Changes to an antibody Fv against a LuxR-type helix-turn-helix domain

The binder covered a largely helical patch, edged by loops, on an HTH luxR-type domain-containing protein from Gammaproteobacteria. This surface mixed basic side chains and small polar ones with aromatic and aliphatic groups.

Target: MSERELQVMMMITRGTNVQLIAESLHLSAKTVNSYRYRIFIKLKVKNDVELTLLAIRYGIVDSEAVTV

Starting design: VH: QVQLQQPGAELVKPGASVKVSCKASGYDVDVAYFYWVKQRPGQGLEWIGRILPYDDSTNYNQKFKGKATLTVDKSSSTAYMQLSSLTSEDSAVYYCAIELILEDDGMRYWGQGTSVTVSS VL: DIVMTQSQKFMSTSVGDRVSVTCKASQNVRNYLAWYQQKPGQSPKALIYSATNRASGVPDRFTGSGSGTDFTLTISNVQSEDLAEYFCQQSYSDPETFGAGTKLELK

Predicted complex (target, then binder):
Amino acid sequence: MSERELQVMMMITRGTNVQLIAESLHLSAKTVNSYRYRIFIKLKVKNDVELTLLAIRYGIVDSEAVTV
Amino acid sequence: QVQLQQPGAELVKPGASVKVSCKASGYDVDVAYFYWVKQRPGQGLEWIGRILPYDDSTNYNQKFKGKATLTVDKSSSTAYMQLSSLTSEDSAVYYCAIELILEDDGMRYWGQGTSVTVSS
Amino acid sequence: DIVMTQSQKFMSTSVGDRVSVTCKASQNVRNYLAWYQQKPGQSPKALIYSATNRASGVPDRFTGSGSGTDFTLTISNVQSEDLAEYFCQQSYSDPETFGAGTKLELK
Repeated sequence: MSERELQVMMMITRGTNVQLIAESLHLSAKTVNSYRYRIFIKLKVKNDVELTLLAIRYGIVDSEAVTV
Repeated sequence: QVQLQQPGAELVKPGASVKVSCKASGYDVDVAYFYWVKQRPGQGLEWIGRILPYDDSTNYNQKFKGKATLTVDKSSSTAYMQLSSLTSEDSAVYYCAIELILEDDGMRYWGQGTSVTVSS
Repeated sequence: DIVMTQSQKFMSTSVGDRVSVTCKASQNVRNYLAWYQQKPGQSPKALIYSATNRASGVPDRFTGSGSGTDFTLTISNVQSEDLAEYFCQQSYSDPETFGAGTKLELK
């Protein structure tokens, strides 16, 4: 995964929506969604929830940070 | 090698609908955006919209909402654009194009276009 | 909508010349700018993406430059097969929009 893909993944797993990610990174919303789908394809996950669960399983994200 | 196949021409009557196909080969359709672009004779290019087969999400140019409907059949790797309530203003060449998500290089691959003619 | 302006509708040139096609965006589009070539009866062909990157198979004589609002496609050593219409296109904000085109023709 590229540095930018990892950055987008970390923001998604913390619950940041696509629009805010785009504003923070000075990208178009389409570009952020393109990174999001690249991440899904590479990690073989289907959505943000599966991505977040995978990130928690491998200790990349603290489960207390994403609890509702 | 990525290839896009469109029908060459469609002849339709005013008030009818037409569904233009765009068959992709040489790439997994799930990892691409499909775009549709209109070109009238002697005029420039107009972006109609795009569809992402991964989740069927669509983005339309507001000008074409209600006129164009974008769909994809993943099993046949075929994108479709349906144009409804056809008028002479819809007579144009319609291109499909794809952007590969993994390459981030815009509308890189283009179909040869479908000439839609609306006449009574 | 972001308006893409190509101020020259026609440009006359000769084989071997250097020509520059300009494109101006009504808003900052960062580097989300592409260039396409279209010959009569053919589909558009991608030349440049992200303002400066040549698409695969595009000759080195095609160079994209600029960022923000002002962009240029430069064709060095013009060849007869380069006589075509050239469009810029922004992909920063939906709807994606094209310039009206610049036709490159022989003197």

Nothing was measured in a laboratory: every structure and outcome here was computed. Numbering runs sequentially along each chain, and residues without a VH or VL label belong to the target. Each mutant was made from the incumbent, the best design up to that point.

The first mutant combined VH Tyr54 to Phe in CDR-H2 with VL Tyr92 to Trp in CDR-L3 and was predicted to bind better than the starting design. VH Phe54 gave up a hydrogen bond to the Val45 backbone, kept Tyr37, Phe40 and Ile41, and added Lys46. VL Trp92 reached Leu27 as well as Ser28. Broader packing at either site may have helped, and both changes were carried forward.

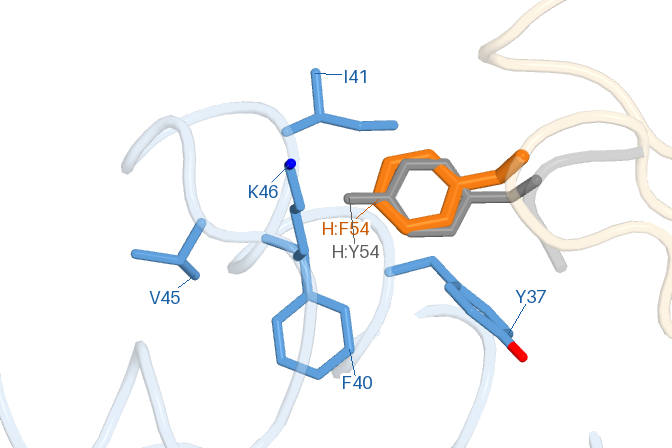
VH Tyr54 to Phe beside Tyr37, Phe40, Ile41, Val45 and Lys46, with the old side chain gray, the new one orange and target residues blue. Throughout, dashed lines are the polar contacts of just the one model drawn; a bond that most other predictions lack is treated as absent in the text.

With VH Ile101 to Phe in CDR-H3, one would expect weaker binding than the incumbent's. The backbone hydrogen bond to Arg38 survived, while the side chain left Ser34 for Tyr37, Arg38 and Ile41. The wider contact did not explain the decline.

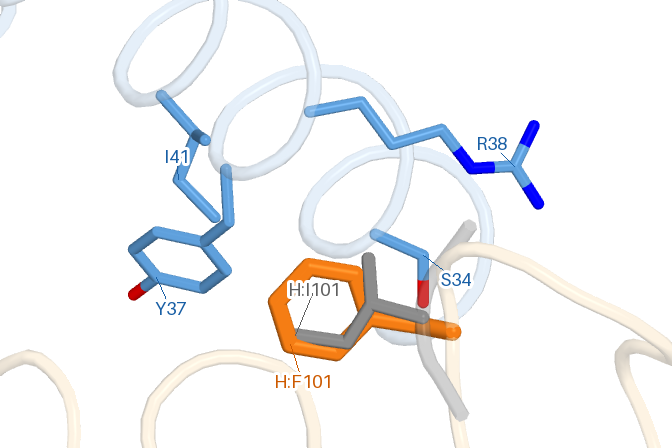
VH Ile101 to Phe among Ser34, Tyr37, Arg38 and Ile41.

The VH Leu52 to Gly mutant, in CDR-H2, was modelled as gripping about as tightly as the incumbent, which stayed. VH positions 52 and 55 stopped packing against Tyr37, and VH Ile101 left Ser34. However, VH Tyr33 and VH Pro53 now met Tyr37, and VH Tyr33 bonded to the Ser34 backbone, so gains and losses perhaps cancelled.

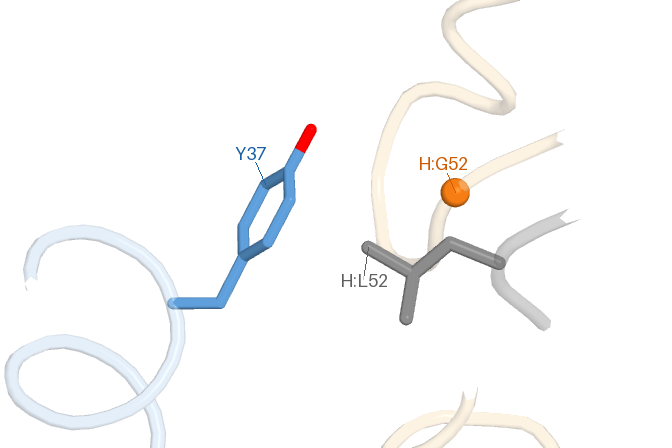
VH Leu52 to Gly beside Tyr37.

VH Glu99 to Gln, in CDR-H3, performed worse than the incumbent in the prediction. A salt bridge to Lys30 became a neutral hydrogen bond, and VH Ile101 shifted from Ser34 to Tyr37. Since the two side chains have nearly the same shape, the charge probably mattered.

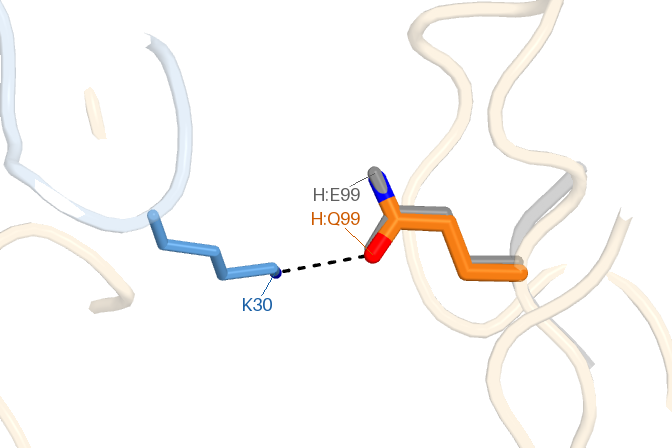
VH Glu99 to Gln beside Lys30.

The pairing of VH Asp104 to Gly in CDR-H3 with VL Tyr32 to Thr in CDR-L1 was classed as lowering predicted affinity. The aspartate's salt bridge to Arg38 disappeared, as did the tyrosine's packing and hydrogen bonds at Ser28 and Thr31. Neither replacement held a stable contact, and the cost could not be divided between them.

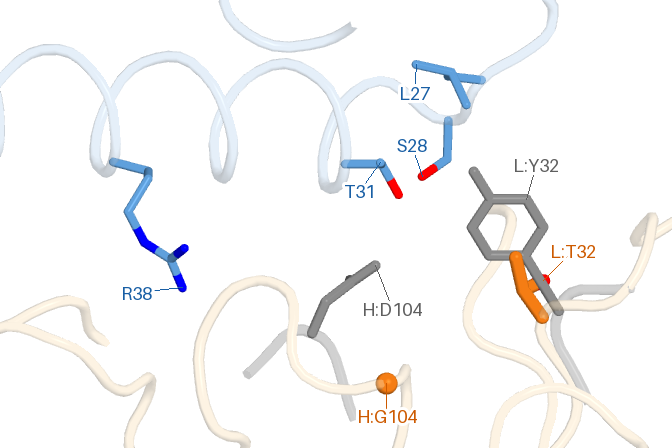
VL Tyr32 to Thr and VH Asp104 to Gly, with Leu27, Ser28, Thr31 and Arg38.

Relative to the incumbent, VH Tyr33 to Leu in CDR-H1 was predicted to bind far worse. The tyrosine had lain against Lys30 and hydrogen-bonded to Ser34, whereas leucine only grazed Lys30. It apparently lacked the reach and the polar group this site called for.

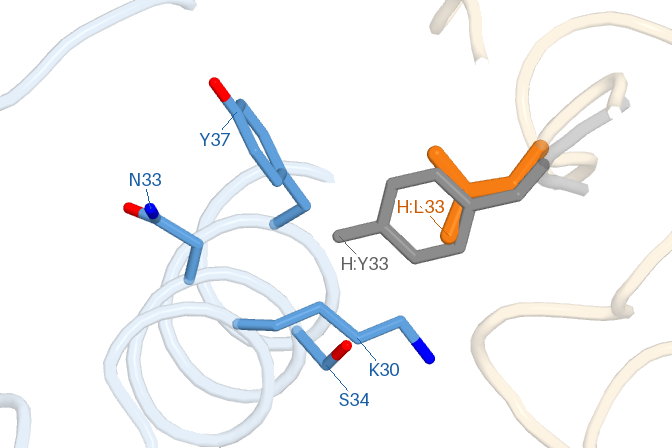
VH Tyr33 to Leu near Lys30, Asn33, Ser34 and Tyr37.

VH Leu52 to Val would be expected to bind more tightly, and it became the incumbent. Valine still touched Tyr37, now joined by VH Tyr33 and VH Ile101. VH Tyr33 also bonded to the Ser34 backbone, although VH Arg50 left Lys30. The shorter side chain seemed to make room for its neighbours, as glycine had, while keeping its own contact.

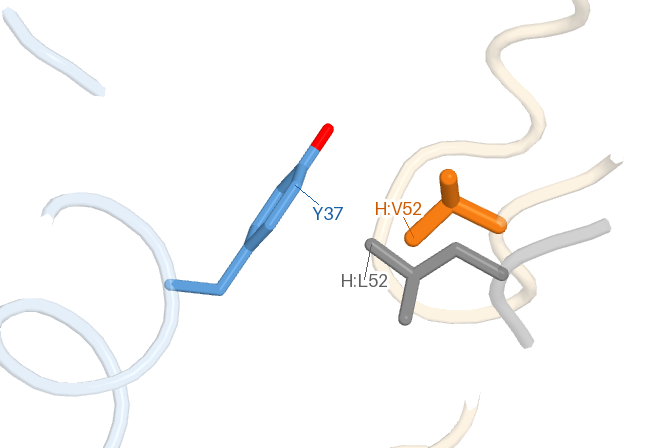
VH Leu52 to Val beside Tyr37.

A mutant with VH Val52 to Thr, VH Ile101 to Phe, VL Arg30 to Asn and VL Tyr32 to Asp gripped more tightly in the model, and all four changes were kept. VH Thr52 stayed on Tyr37, and VH Phe101 covered Ser34, Tyr37 and Ile41 while retaining the backbone bond to Arg38. In CDR-L1, VL Asn30 bonded to the His26 backbone where arginine had made no lasting contact, but VL Asp32 only brushed Ser28 and Thr31. VH Tyr33 gained a bond to the Lys30 backbone, and VH Arg108 came near that lysine's like charge. No single change could be credited, and VH Phe101, unfavorable alone earlier, was either suited by its new neighbours or offset by them.

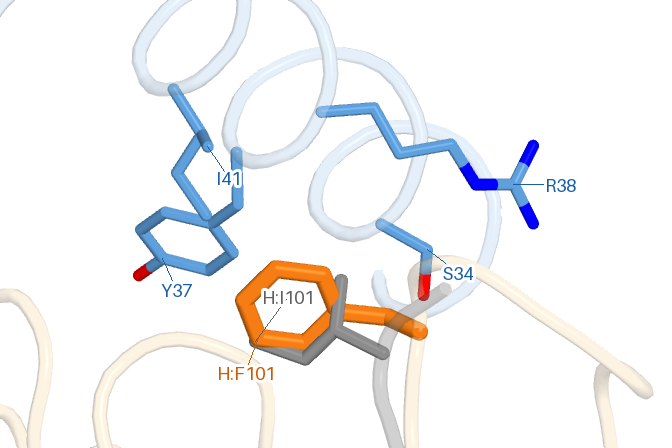
VH Ile101 to Phe with Ser34, Tyr37, Arg38 and Ile41.

VH Phe54 to Gly was computed to perform far worse than the incumbent. Packing against Tyr37, Phe40, Ile41 and Lys46 vanished, and VH Phe101 lost Ile41 too. The ring had probably anchored the binder on this largely hydrophobic patch.

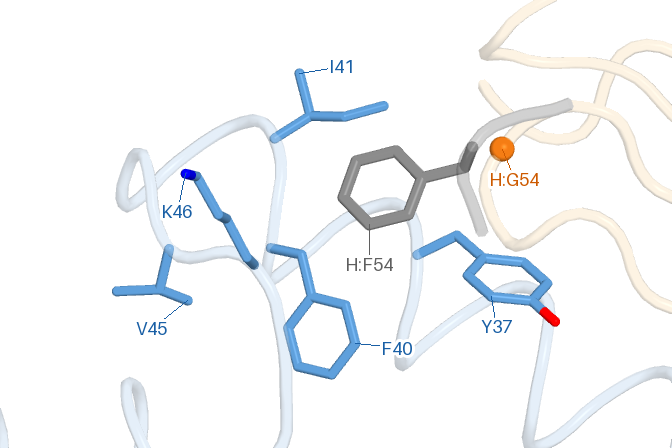
VH Phe54 to Gly near Tyr37, Phe40, Ile41, Val45 and Lys46.

VH Tyr35 to Phe in CDR-H1 with VH Asp55 to Gln in CDR-H2 was rated as greatly lowering predicted affinity. VH Phe35 pressed on Lys30, which the tyrosine had only skimmed. VH Gln55 still touched Tyr37 but without the aspartate's hydrogen bond, and VH Phe54 lost Lys46. The missing bond was a plausible cause, though neither change was tried alone.

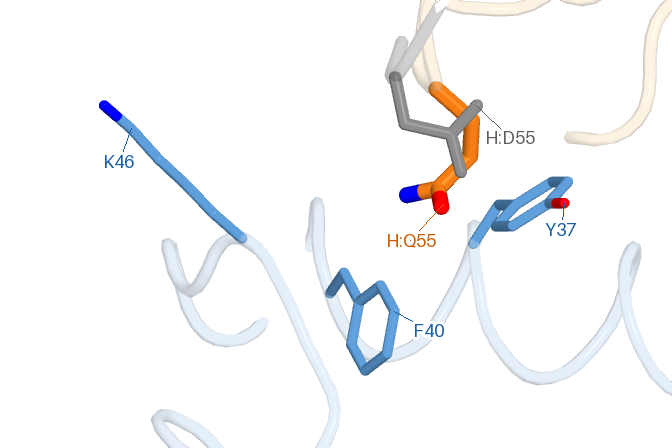
VH Asp55 to Gln near Tyr37, Phe40 and Lys46.

Compared with the incumbent, VH Tyr33 to Lys was predicted to bind worse. Lysine kept the bonds to Ser34 and the Lys30 backbone and still met Tyr37, while VH Asp105 gained a bond to Ser34. But it lost the Ser34 backbone bond and replaced ring packing on Lys30 with a nearby positive charge, which likely repelled it.

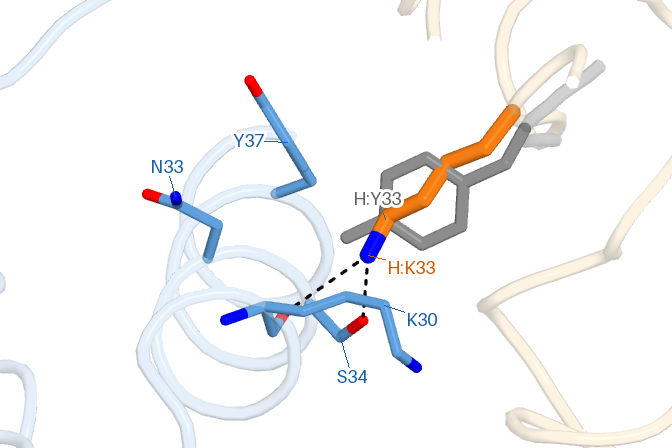
VH Tyr33 to Lys near Lys30, Asn33, Ser34 and Tyr37.

From VH Phe54 to Trp, VH Asp55 to Ser, VH Arg108 to Asn and VL Ser91 to Thr together, one would expect far weaker binding. The first two altered residues that held Tyr37, while the others sat near Lys30 in CDR-H3 and CDR-L3. The mutant could not be placed reliably on the target, so contacts offered no explanation.

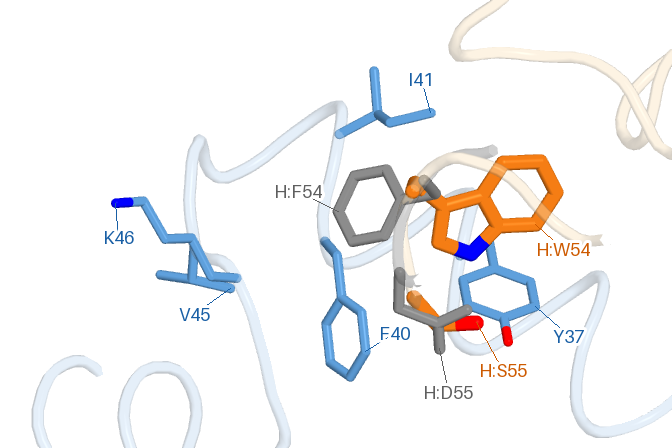
VH Phe54 to Trp and VH Asp55 to Ser, laid onto the earlier design's pose near Tyr37, Phe40, Ile41 and Lys46.

The CDR-H1 mutant with VH Asp30 to Asn and VH Val31 to Ala held on about as tightly in the model and was not adopted. VH position 30 only grazed Ile41 before and after, and alanine gave up most of the valine's contact with it. This edge of the interface appeared tolerant.

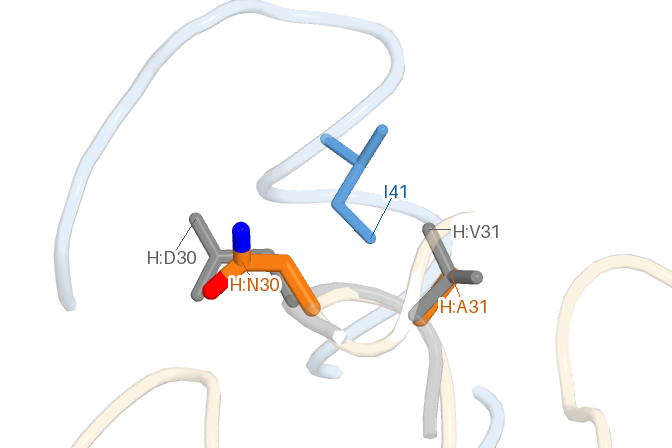
VH Val31 to Ala and VH Asp30 to Asn beside Ile41.

VH Val31 to Ile with VL Asp32 to Gln fared worse than the incumbent in the prediction. Isoleucine kept the Ile41 contact, and glutamine only brushed Thr31. Lys30 gained a hydrogen bond from VH Tyr35 and a salt bridge from VL Glu96 and no longer had VH Arg108 nearby, but VL Asn30 lost the His26 backbone. These mostly favorable shifts left the decline unexplained.

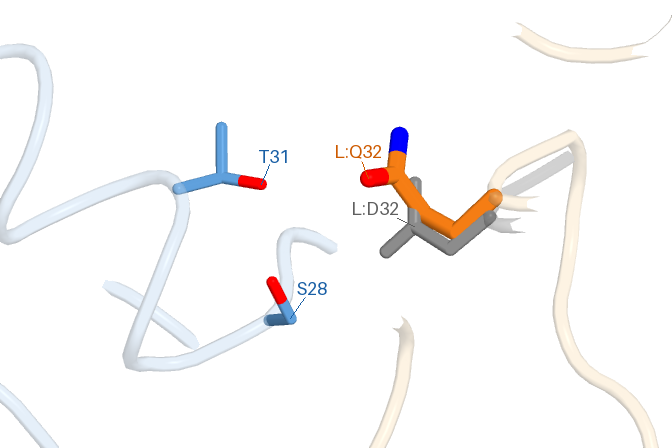
VL Asp32 to Gln beside Ser28 and Thr31.

VH Tyr33 to Asn with VH Phe54 to Tyr was classed as sharply reducing predicted affinity. VH Tyr54 regained the Val45 backbone bond but lost Ile41. VH Asn33 held none of the tyrosine's contacts with Lys30, Ser34 and Tyr37, though VH Asp105 bonded to Ser34. Given the leucine result, VH position 33 was the likelier cause.

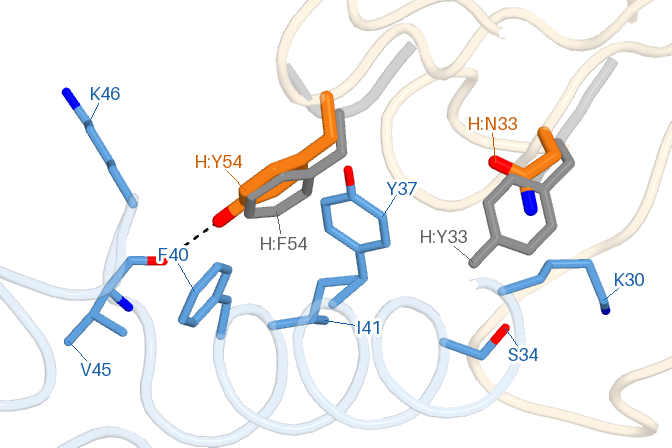
VH Phe54 to Tyr and VH Tyr33 to Asn, with Lys30, Ser34, Tyr37, Phe40, Ile41 and Val45.

Relative to the incumbent, VH Thr52 to Leu was predicted to bind far worse. Leucine still touched Tyr37, but VH Tyr33 lost that residue and its bonds to the Lys30 and Ser34 backbones. As the glycine and valine mutants had suggested, leucine here probably crowded VH Tyr33 out of its closer fit.

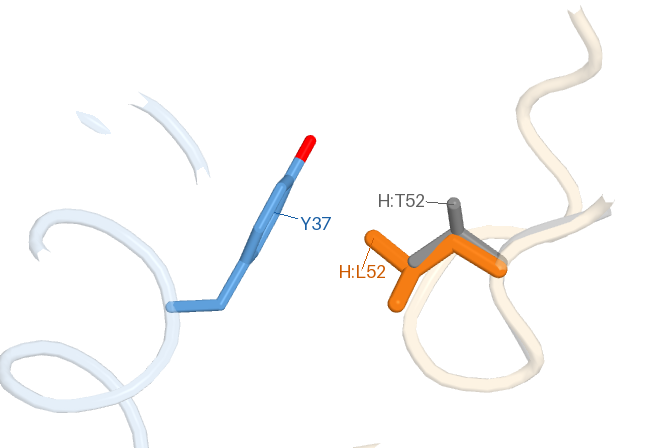
VH Thr52 to Leu beside Tyr37.

VH Tyr33 to Trp would be expected to bind more weakly than the incumbent. The indole packed against Lys30 and Tyr37 and bonded to Ser34, but the backbone bonds were gone and VH Phe54 lost Lys46. A ring alone seemed unable to replace the tyrosine's well-placed hydroxyl.

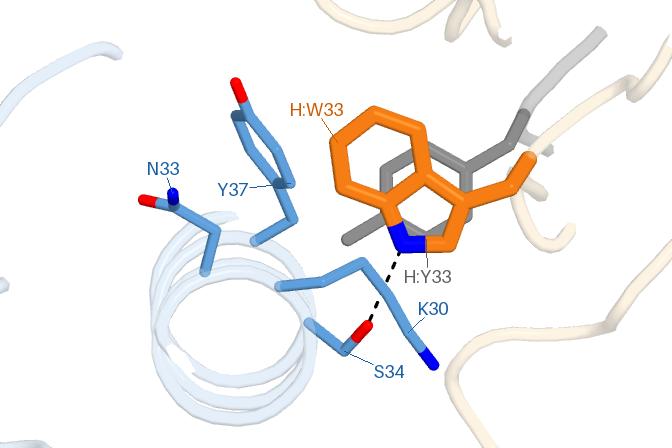
VH Tyr33 to Trp near Lys30, Asn33, Ser34 and Tyr37.

The mutant with VH Val31 to Ile, VH Arg50 to Glu, VH Phe54 to Thr and VH Phe101 to Val was modelled as gripping far less tightly. It had no dependable pose from which to read contacts. VH Arg50 had rested on Lys30 and the other three on Ile41, and removing both rings from around Tyr37 and Ile41 may have contributed.

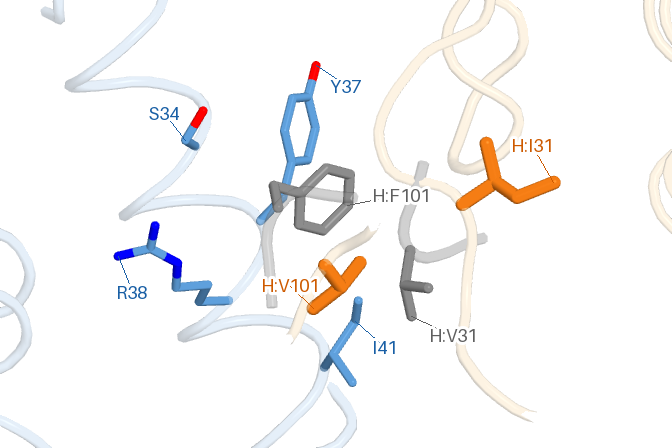
VH Phe101 to Val and VH Val31 to Ile, laid onto the earlier design's pose near Ser34, Tyr37, Arg38 and Ile41.

The best design overall carried VH Thr52, VH Phe54, VH Phe101, VL Asn30, VL Asp32 and VL Trp92. It was predicted to bind far better than the start, with a confidently modelled interface.

Final design: VH: QVQLQQPGAELVKPGASVKVSCKASGYDVDVAYFYWVKQRPGQGLEWIGRITPFDDSTNYNQKFKGKATLTVDKSSSTAYMQLSSLTSEDSAVYYCAIELFLEDDGMRYWGQGTSVTVSS VL: DIVMTQSQKFMSTSVGDRVSVTCKASQNVNNDLAWYQQKPGQSPKALIYSATNRASGVPDRFTGSGSGTDFTLTISNVQSEDLAEYFCQQSWSDPETFGAGTKLELK

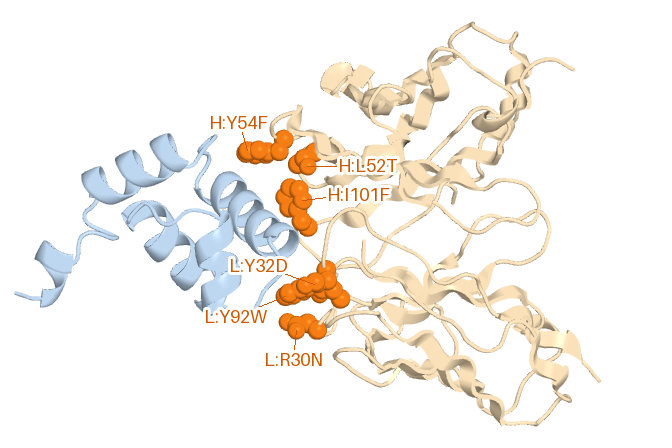
The whole final complex, with the target pale blue, the binder pale orange and side chains that differ from the start as orange spheres.

The predictions favored a binder centred on Lys30, Ser34, Tyr37 and the adjoining Phe40 and Ile41. In VH, they favored tyrosine at 33 for packing and hydrogen bonds, phenylalanine at 54 for the hydrophobic patch, and glutamate at 99 to pair with Lys30. VH position 52 did best with a short, branched side chain, valine or threonine. Support for VH Asp55 bonding to Tyr37, VH Phe101, VL Asn30 at His26 and VL Trp92 on Leu27 and Ser28 came only from combined changes, while VH positions 30 and 31 looked more forgiving. The predictions argued against replacing VH Tyr33, removing the ring at VH 54, neutralizing VH Glu99, or putting leucine at VH 52.